# An antibody Fv against a cytochrome c domain

How does an antibody take hold of a surface made mostly of loops? The site on this cytochrome c domain-containing protein was rich in proline, glycine and small aliphatic residues, with several charged groups among them. A binder had to cover nonpolar patches while also satisfying polar backbone and accommodating those charges. Everything said here about structures and binding came from computational prediction, not from measurement.

Target: MSGFATLCGRLAGAGVLAGLLLSSGPAGADAVALGRQVFLEQAEPRCGACHTLADAGTTGQVGPVLDELKPDAGRVKAAVQNGIGVMPAFEDLTPEQVEAVSAYVAAVAGKAR

Starting Fv: VH: QVQLKQSDAELVKPGASVKISCKASGYTSINFFMHWVKQKPEQGLDWIGYIFFESGKTKYNEKFKDKVTLTADKSSSTASMHLNSLTSEDSAVYFCKRSEYRSEYWGQGTTLTVSS VL: DILMTQSHKFMSTSVGDRVSITCKASQDVLDNLAWYQQKPGRSPKVLIYSASTRHTGVPDRFTGSGSGTDFTLTISNVQSEDLTDYFCQQSYKGRWTFGVGTKLELK

Predicted starting complex, target first:
């Protein structure tokens, strides 16, 4: 166990960590927020122009309805990186953007709110 | 029903430029990819590139990137392909194609003849 | 570029026969493969997409199979209107390429 007093306070009931790497919320929240931003604004064409995803408020029907497909993060990543059928590869997205949008879609697809 | 109507056949001289248009009609969203395809007589098809109609985002086959410019005019529902510095190798039938998840629509083709 | 090879430019058959047209990709394209029919003077018509999914309105005598690099279009009970050109197209990684085609003609 790390001897960091601040880090010990943040480990109550949750985890085991190396001292400087304790952050249970902000990095995850930043990734989800980035993923949503990639989906809505940064990808070109915008993901929501082609896909329905209720969490994003989009109703595109050029591609499959993501709330019905319920893809995992790996499936989203493969589609974004490689393209599939009429969906082109998104070669202009950074690896960080690809990971973020993949995690976002996987986390929210089919999760009614 | 979506229909794609292409501009009429063109006879042009080497060195000229030409615009081939493709007008979408029927109920349509502007959120679709318009692809362009070249077919020389008795030969296979070459994918030229696409434009996403709503945003104007393009992607080109490397073979055509210095020959072709793709544009879209949302107000007239018309995609256009501009070919420059024409040579006899550009003589072909050119098709526009609209690609969607469950639907595919082709224009009737536009014959381009480059002749001195 | 991903090269799409159709090894037979011409194939002879008879009405009522079963024929298989092949297409080979130079690298793995998963199931991102479509089959097209084209009659003279006409635009291409999609028959099969995603390697094996028949497009709406296509007769069930047309069957697509294969994945990865090796794909087959099978036409059972060939009809006279089927005696025309067929080509494959891959759509992997934004590099859409076509096979040169196979002309199906009367034996």
């Amino acid at each position: 166990m790390s001897g960091f007093a601040t880090l010990c306070g943040r480990l109550a009931g949750a985890g085991v960590l190396a001292g400087l790497l304790l952050s249970s919320g902000p990095a995850g929240a930043d990734a989800v927020a980035l993923g949503r931003q990639v989906f809505l604004e940064q990808a070109e064409p915008r993901c929501g122009a082609c896909h329905t995803l209720a969490d994003a408020g989009t109703t595109g029907q050029v591609g499959p309805v993501l709330d019905e497909l319920k893809p995992d993060a790996g499936r989203v990543k493969a589609a974004v990186q490689n393209g599939i059928g009429v969906m082109p590869a998104f070669e202009d997205l950074t690896p960080e953007q690809v990971e973020a949008v993949s995690a976002y879609v996987a986390a929210v697809a089919g999760k009614a709110r | 029903q979506v229909q794609l109507k292409q501009s009429d056949a063109e006879l042009v001289k080497p060195g000229a430029s030409v615009k081939i248009s493709c007008k979408a009609s029927g109920y349509t969203s502007i959120n679709f990819f318009m692809h362009w395809v070249k077919q020389k007589p008795e030969q296979g098809l070459d994918w030229i590139g696409y434009i996403f109609f709503e945003s104007g985002k393009t992607k080109y086959n490397e073979k055509f990137k210095d020959k072709v410019t793709l544009t879209a005019d949302k107000s007239s529902s018309t995609a256009s392909m501009h070919l420059n510095s024409l040579t006899s190798e550009d003589s072909a039938v050119y098709f526009c194609k609209r690609s969607e998840y469950r639907s595919e629509y082709w224009g009737q083709g536009t014959t381009l003849t480059v002749s001195s | 570029d991903i090269l799409m090879t159709q090894s037979h430019k011409f194939m002879s058959t008879s009405v009522g026969d079963r024929v298989s047209i092949t297409c080979k990709a130079s690298q793995d394209v998963l199931d991102n493969l479509a089959w097209y029919q084209q009659k003279p003077g006409r635009s291409p018509k999609v028959l099969i997409y995603s390697a094996s999914t028949r497009h709406t309105g296509v007769p069930d005598r047309f069957t697509g199979s294969g994945s990865g690099t090796d794909f087959t279009l099978t036409i059972s009970n060939v009809q006279s209107e089927d005696l025309t050109d067929y080509f494959c197209q891959q759509s992997y990684k934004g590099r859409w390429t076509f096979g040169v085609g196979t002309k199906l003609e009367l034996k």

The prefixes H: and L: mark the antibody's heavy and light chains, each numbered sequentially, and residues without a prefix belong to the target. Each mutant was made from, and compared with, the best design up to that point, called the reference.

## The heavy chain around P45

We began with H:F52W, in CDR-H2, where the phenylalanine lay against P45, A49 and C50. Computed binding went up, and this mutant became the reference. Tryptophan met the same residues, so its broader ring probably covered that nonpolar patch more fully. The gain came even though H:E54 now sat near the like-charged E44.

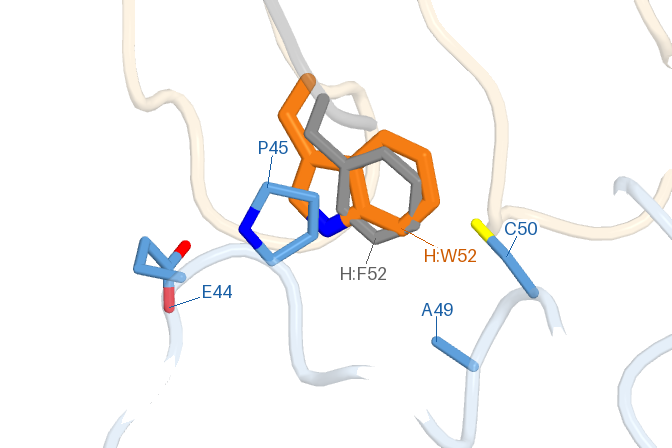
H:F52W beside E44, P45, A49 and C50, with the old side chain gray, the new one orange and target residues blue. Here and below, any dashes link polar atoms that lie close in one sampled model; the discussion ignores those that don't recur across predictions.

H:F33L, in CDR-H1, replaced a ring that rested on both P45 and P88. The mutant was a far poorer predicted binder. Leucine kept P88 but lost P45, and new salt bridges from H:E54 to R46 and from L:R95 to E91 did not compensate. Aromatic faces stack well against proline, which may explain the cost.

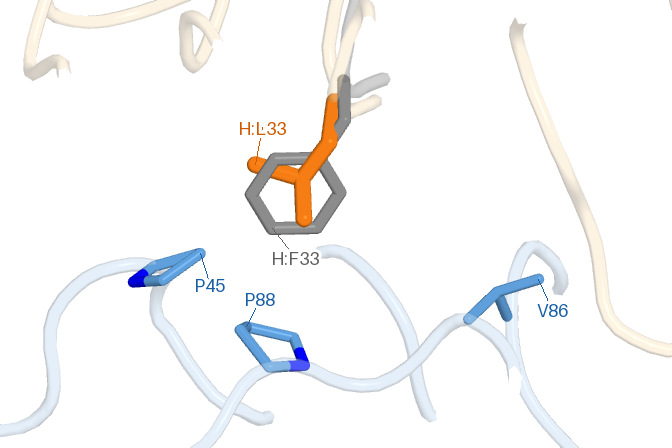
H:F33L with P45, V86 and P88.

## CDR-H3 and the surrounding loops

The next mutant combined H:E100L, H:Y101L and L:Y92S. In CDR-H3, H:E100 had touched V62, while H:Y101 made a backbone hydrogen bond to V62 and covered G63 and P64; in CDR-L3, L:Y92 leaned on N82. Computed binding fell sharply. H:L100 only grazed V62 and V86, H:L101 retained just P64, and L:S92 hardly reached N82. Both loops seemed to have loosened, though no single change could be blamed.

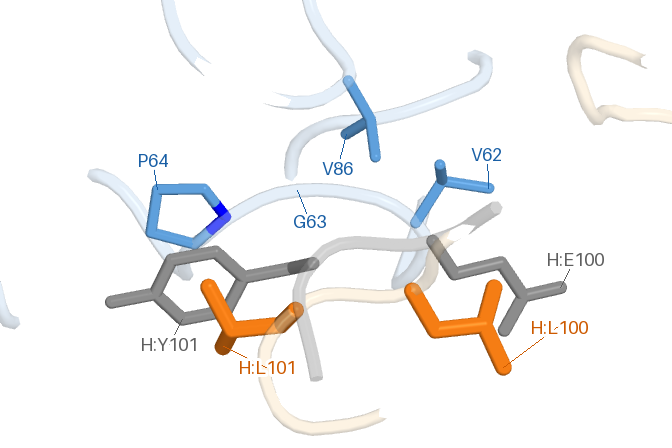
H:E100L and H:Y101L with V62, G63, P64 and V86.

Then came H:W52F, H:R102E and L:G94N. The tryptophan had covered P45, A49 and C50, H:R102 had no consistent partner, and L:G94 just brushed N82. This was expected to be a weaker binder. H:F52 now reached only P45, and H:E102 stayed off the target. L:N94 contacted P88 and A89, hydrogen-bonding to E91 and the A89 backbone, while L:N32 gained a bond to the G83 backbone. Giving up the tryptophan plausibly outweighed these additions, although the charge reversal may also have mattered.

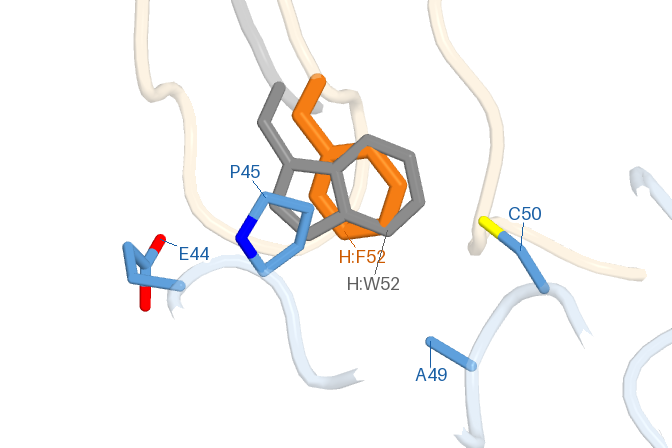
H:W52F with E44, P45, A49 and C50.

H:N31Y, H:F33I and H:E100D together altered residues that touched A49, the prolines P45 and P88, and V62, respectively. The combination was predicted to be severely damaging. The antibody could not be placed reliably on the target, which left no contacts to show where the trouble lay.

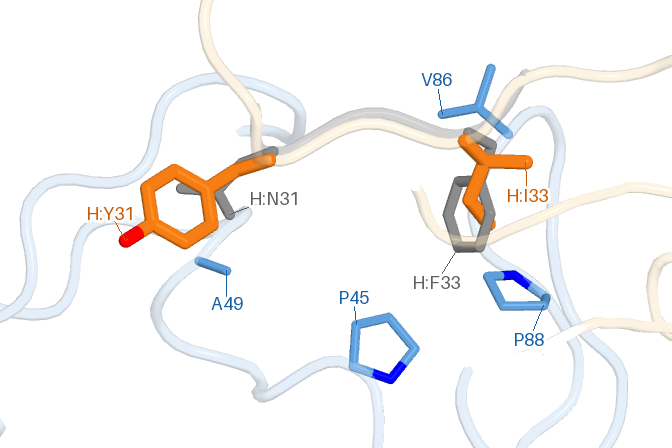
H:N31Y and H:F33I overlaid on the reference pose, with P45, A49, V86 and P88.

H:E100T changed only the glutamate lying against V62. It gave a better predicted binder and was carried forward. Threonine still met V62; elsewhere, L:L30 settled against N82 and H:S99 eased away from V86. A small, uncharged, branched side chain probably suited the neighbouring valine better than a carboxylate, which is costly to shield from water.

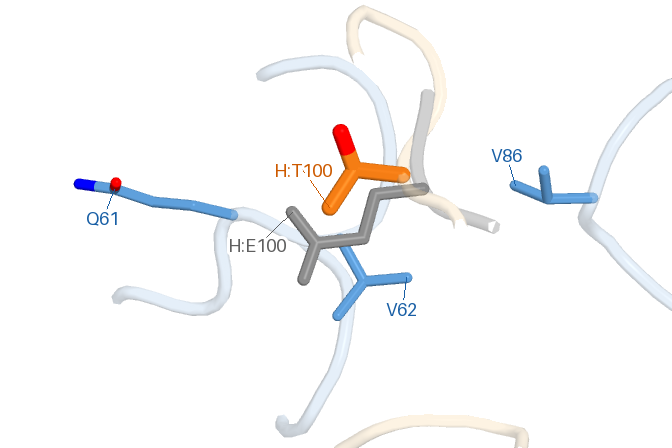
H:E100T with Q61, V62 and V86.

## CDR-H1 and CDR-H2, from E44 to P88

On this new reference, H:F33L again replaced the ring spanning P45 and P88. Computed binding went down. Leucine once more held only P88, while L:L30 lost its packing against N82 and L:K93 lost hydrogen bonds to N82 and the Q81 backbone. The substitution may have shifted the seating of the whole Fv.

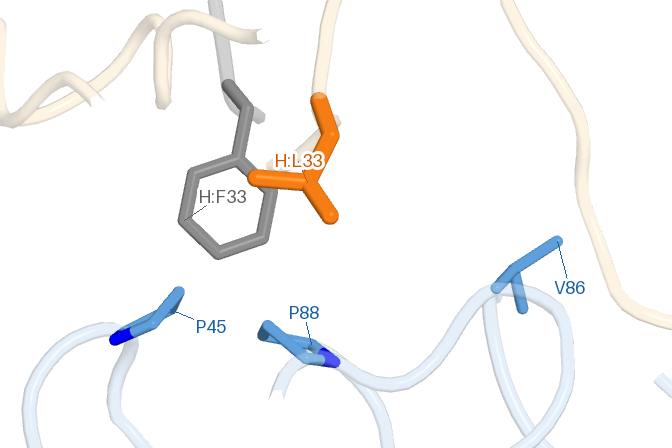
H:F33L in the H:T100 background, with P45, V86 and P88.

H:S55V exchanged a CDR-H2 serine that hydrogen-bonded to E44. The mutant was expected to be a much weaker binder, and no dependable binding arrangement emerged. Valine has no hydroxyl to offer a carboxylate, and its branched bulk may also have crowded the loop.

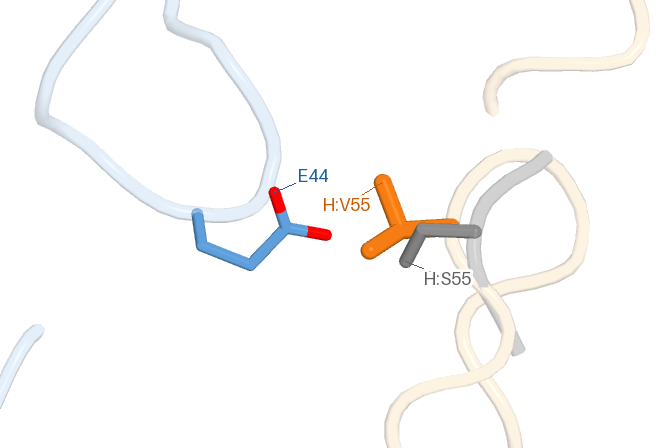
H:S55V overlaid on the reference pose, with E44.

H:N31H, H:Y50W and L:G94S arrived together. The asparagine had touched A49, the tyrosine had rested on P88, and the glycine had only skimmed N82 and A89. The set was predicted to be advantageous and became the reference. H:H31 kept A49, H:W50 kept P88, and L:S94 hydrogen-bonded to the A89 backbone, although L:K93 lost its bond to the Q81 backbone. A wider ring on proline and a new polar anchor were both plausible benefits, but the credit could not be divided.

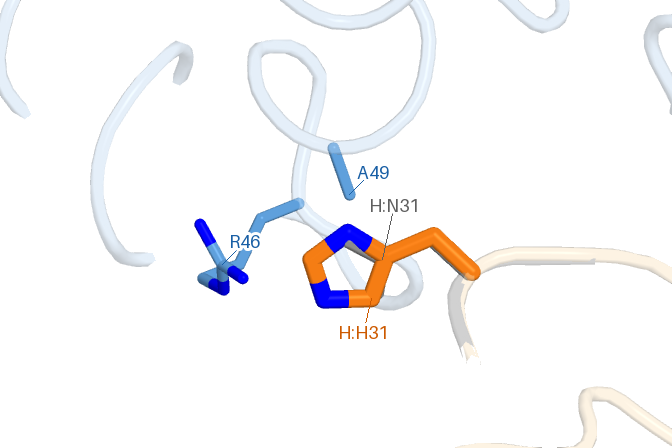
H:N31H with R46 and A49.

## The light chain, CDR-H3 and the charged rim

L:W96Y altered a CDR-L3 tryptophan in marginal contact with G85. It was predicted to be tolerated, without displacing the reference. Tyrosine touched G85 just as lightly, suggesting that either ring could serve at this peripheral position.

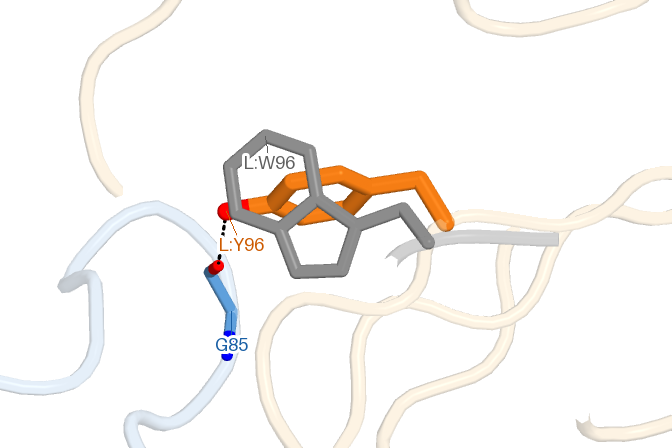
L:W96Y with G85.

We move to H:K57R, L:L30I and L:S94R. The lysine had lain against E44, bonded to its backbone and formed a salt bridge with D92; the leucine had brushed N82; and the serine had bonded to the A89 backbone. The result was a poorer predicted binder. H:R57 preserved the lysine's contacts, L:I30 had no stable partner, and L:R94 traded the A89 bond for a salt bridge with E91. An exposed ion pair may have been a poor exchange, particularly as H:K59 already paired with E91, but the changes were not separated.

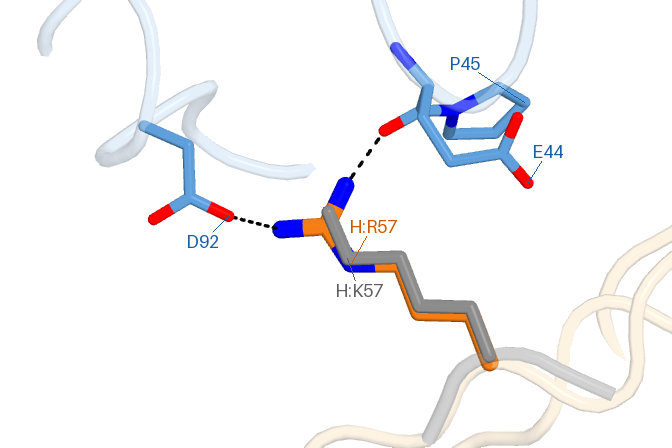
H:K57R with E44, P45 and D92.

H:S99A removed a hydroxyl from a CDR-H3 residue that only skirted V62 and V86. Computed binding stayed about level, and the reference was kept. Alanine made the same faint contacts, while L:Y92 lost its packing against N82. The hydroxyl apparently contributed little.

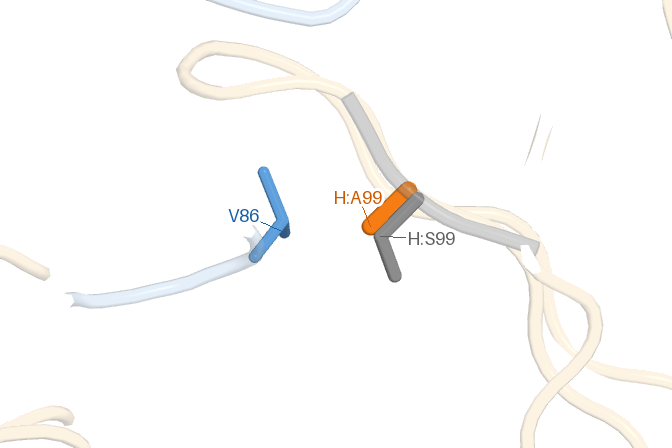
H:S99A with V86.

Another mutant carried H:T100R, H:Y101R and L:K93S. The threonine had met V62, the tyrosine had bonded to the V62 backbone and covered G63 and P64, and the lysine had lain against N82 with a backbone-to-backbone hydrogen bond. Computed binding dropped steeply, and the complex had no trustworthy geometry. Adjacent arginines probably fitted badly against this uncharged stretch, though the light-chain change could have contributed.

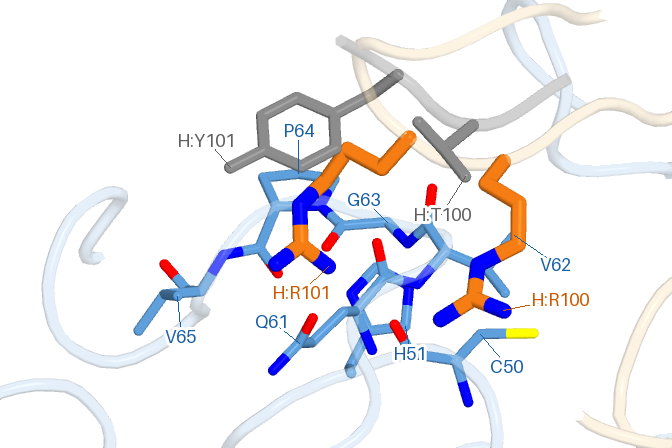
H:T100R and H:Y101R overlaid on the reference pose, with C50, H51 and the stretch from Q61 to V65.

H:F33D, L:N32P and L:K93R changed the ring on P45 and P88, an asparagine bonded to the G83 backbone, and the lysine at N82. This was a far poorer predicted binder, with no well-defined placement on the target. Aspartate would have brought charge to a nonpolar patch, and proline could not donate the asparagine's hydrogen bond. Either might have been responsible, and the arginine's role remained unknown.

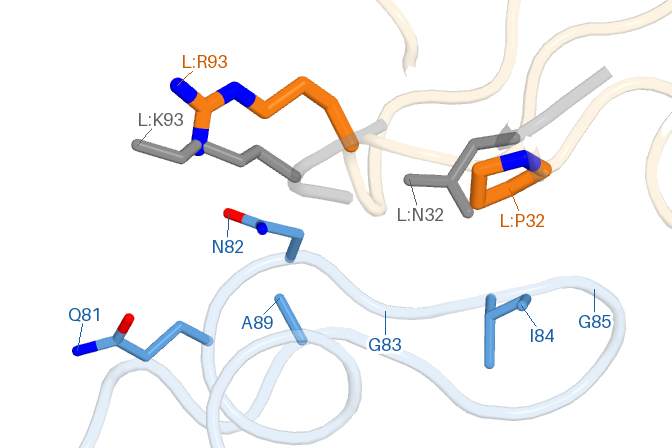
L:N32P and L:K93R overlaid on the reference pose, with Q81 through G85 and A89.

## The proline pair and neighbouring E44

H:F33G removed the entire side chain between P45 and P88. It was predicted to be highly damaging. Glycine made no lasting contact, and although H:W50 now reached P45, the L:Y92 contact with N82 and the L:S94 bond to A89 both disappeared. An unfilled space probably unsettled the wider interface.

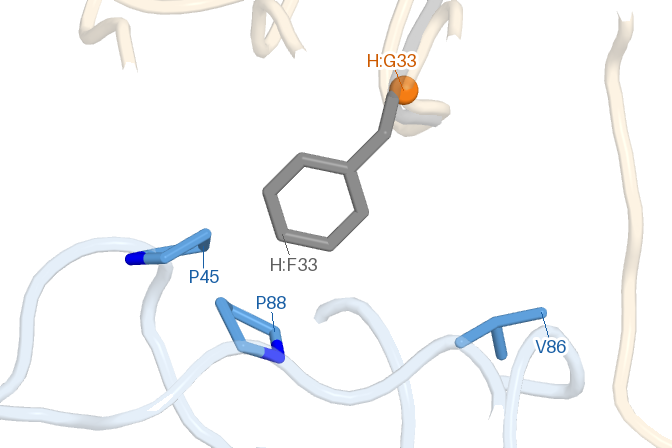
H:F33G with P45, V86 and P88.

H:F33I put a branched aliphatic group in place of that same proline-facing ring. The mutant was expected to bind more weakly. Isoleucine did touch both prolines, and H:S99 gained packing against V86, but L:S94 lost its bond to A89. Reaching both prolines was thus insufficient; the flat aromatic face probably mattered too.

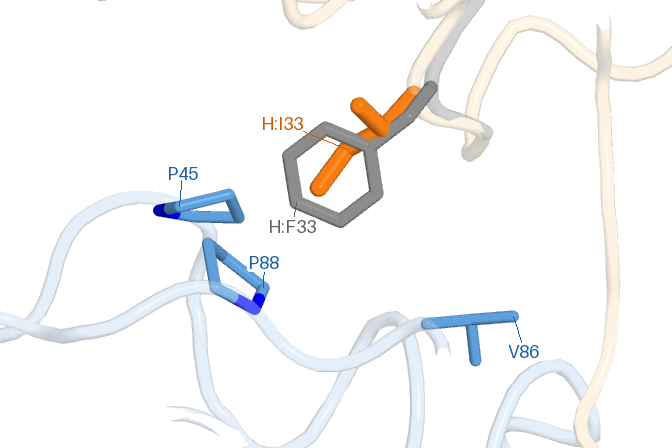
H:F33I with P45, V86 and P88.

H:F33L was also combined with L:S50A and L:Y92L. Besides the phenylalanine on the prolines, this altered a CDR-L2 serine that grazed I84 and the tyrosine against N82. The combination was predicted to be tolerated, and the reference stood. H:L33 held only P88, L:A50 had no regular partner, and L:L92 kept N82. These contacts did not explain why leucine was accommodated here. The light-chain changes may have compensated, or the reference, now carrying H:W50, may have been more forgiving.

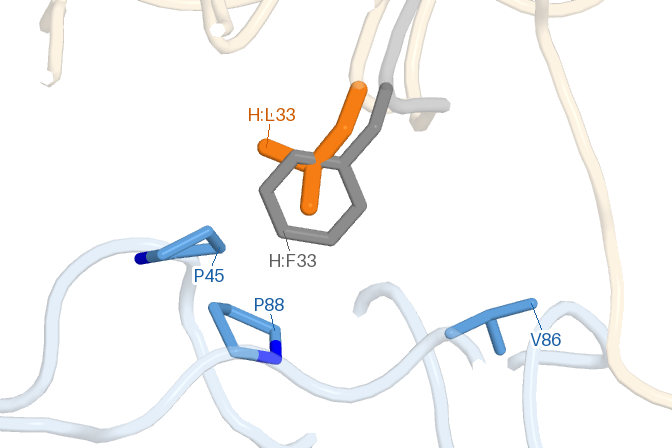
H:F33L from the combined mutant, with P45, V86 and P88.

H:S55A deleted the hydroxyl that bonded to E44. Computed binding went down. Alanine made only glancing contact with E44, L:Y92 lost its packing against N82, and L:S94 exchanged its A89 bond for a backbone bond with N82. Since both alanine and valine fared worse than serine, the hydroxyl probably mattered, with valine's bulk perhaps explaining its larger penalty.

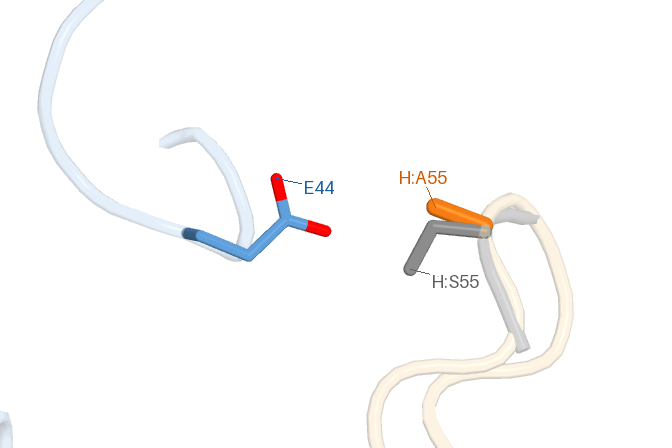
H:S55A with E44.

## The interface as a whole

The best design was the reference established by H:N31H, H:Y50W and L:G94S, which also carried H:F52W and H:E100T. It was a far better predicted binder than the starting Fv, with a confidently modelled interface.

Best design: VH: QVQLKQSDAELVKPGASVKISCKASGYTSIHFFMHWVKQKPEQGLDWIGWIWFESGKTKYNEKFKDKVTLTADKSSSTASMHLNSLTSEDSAVYFCKRSTYRSEYWGQGTTLTVSS VL: DILMTQSHKFMSTSVGDRVSITCKASQDVLDNLAWYQQKPGRSPKVLIYSASTRHTGVPDRFTGSGSGTDFTLTISNVQSEDLTDYFCQQSYKSRWTFGVGTKLELK

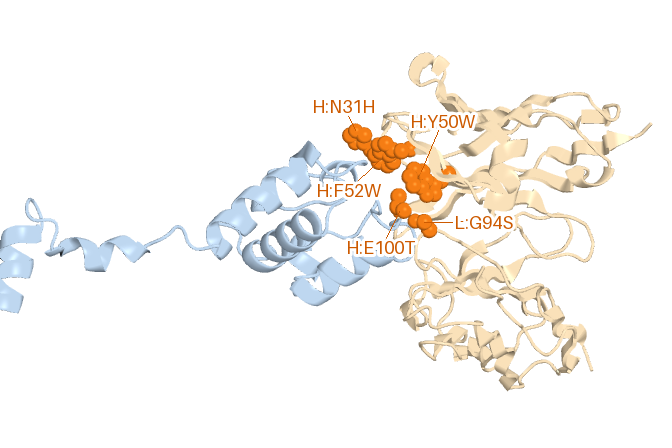
The final complex, with the target pale blue, the binder pale orange and side chains that differ from the start shown as orange spheres.

What did this target want? The predictions favored aromatic faces over its nonpolar centre: tryptophan at H:52 against P45, A49 and C50, and phenylalanine at H:33 across P45 and P88. Beside V62 they favored threonine over glutamate at H:100, and beside E44 the small hydroxyl of H:S55. H:W50 on P88, H:H31 on A49 and L:S94 bonded to the A89 backbone were supported as a group.

Other contacts belonged to the favored design without being tested singly. H:Y101 followed the stretch from V62 to P64, L:N32 bonded to the G83 backbone, and L:Y92 and L:K93 held N82. At the rim, H:E54, H:K57 and H:K59 paired with R46, D92 and E91, respectively. There was some latitude at H:99 and L:96, where contact was slight.

The predictions argued against stripping the ring from H:33, despite one tolerated combination with leucine, and against nonpolar replacements at H:55. Mutants with paired leucines or arginines at H:100 and H:101 also fared badly, though each carried another change. Extra salt bridges did not rescue the mutants that gained them. What the predictions favored was close aromatic packing, bordered by well-placed hydrogen bonds.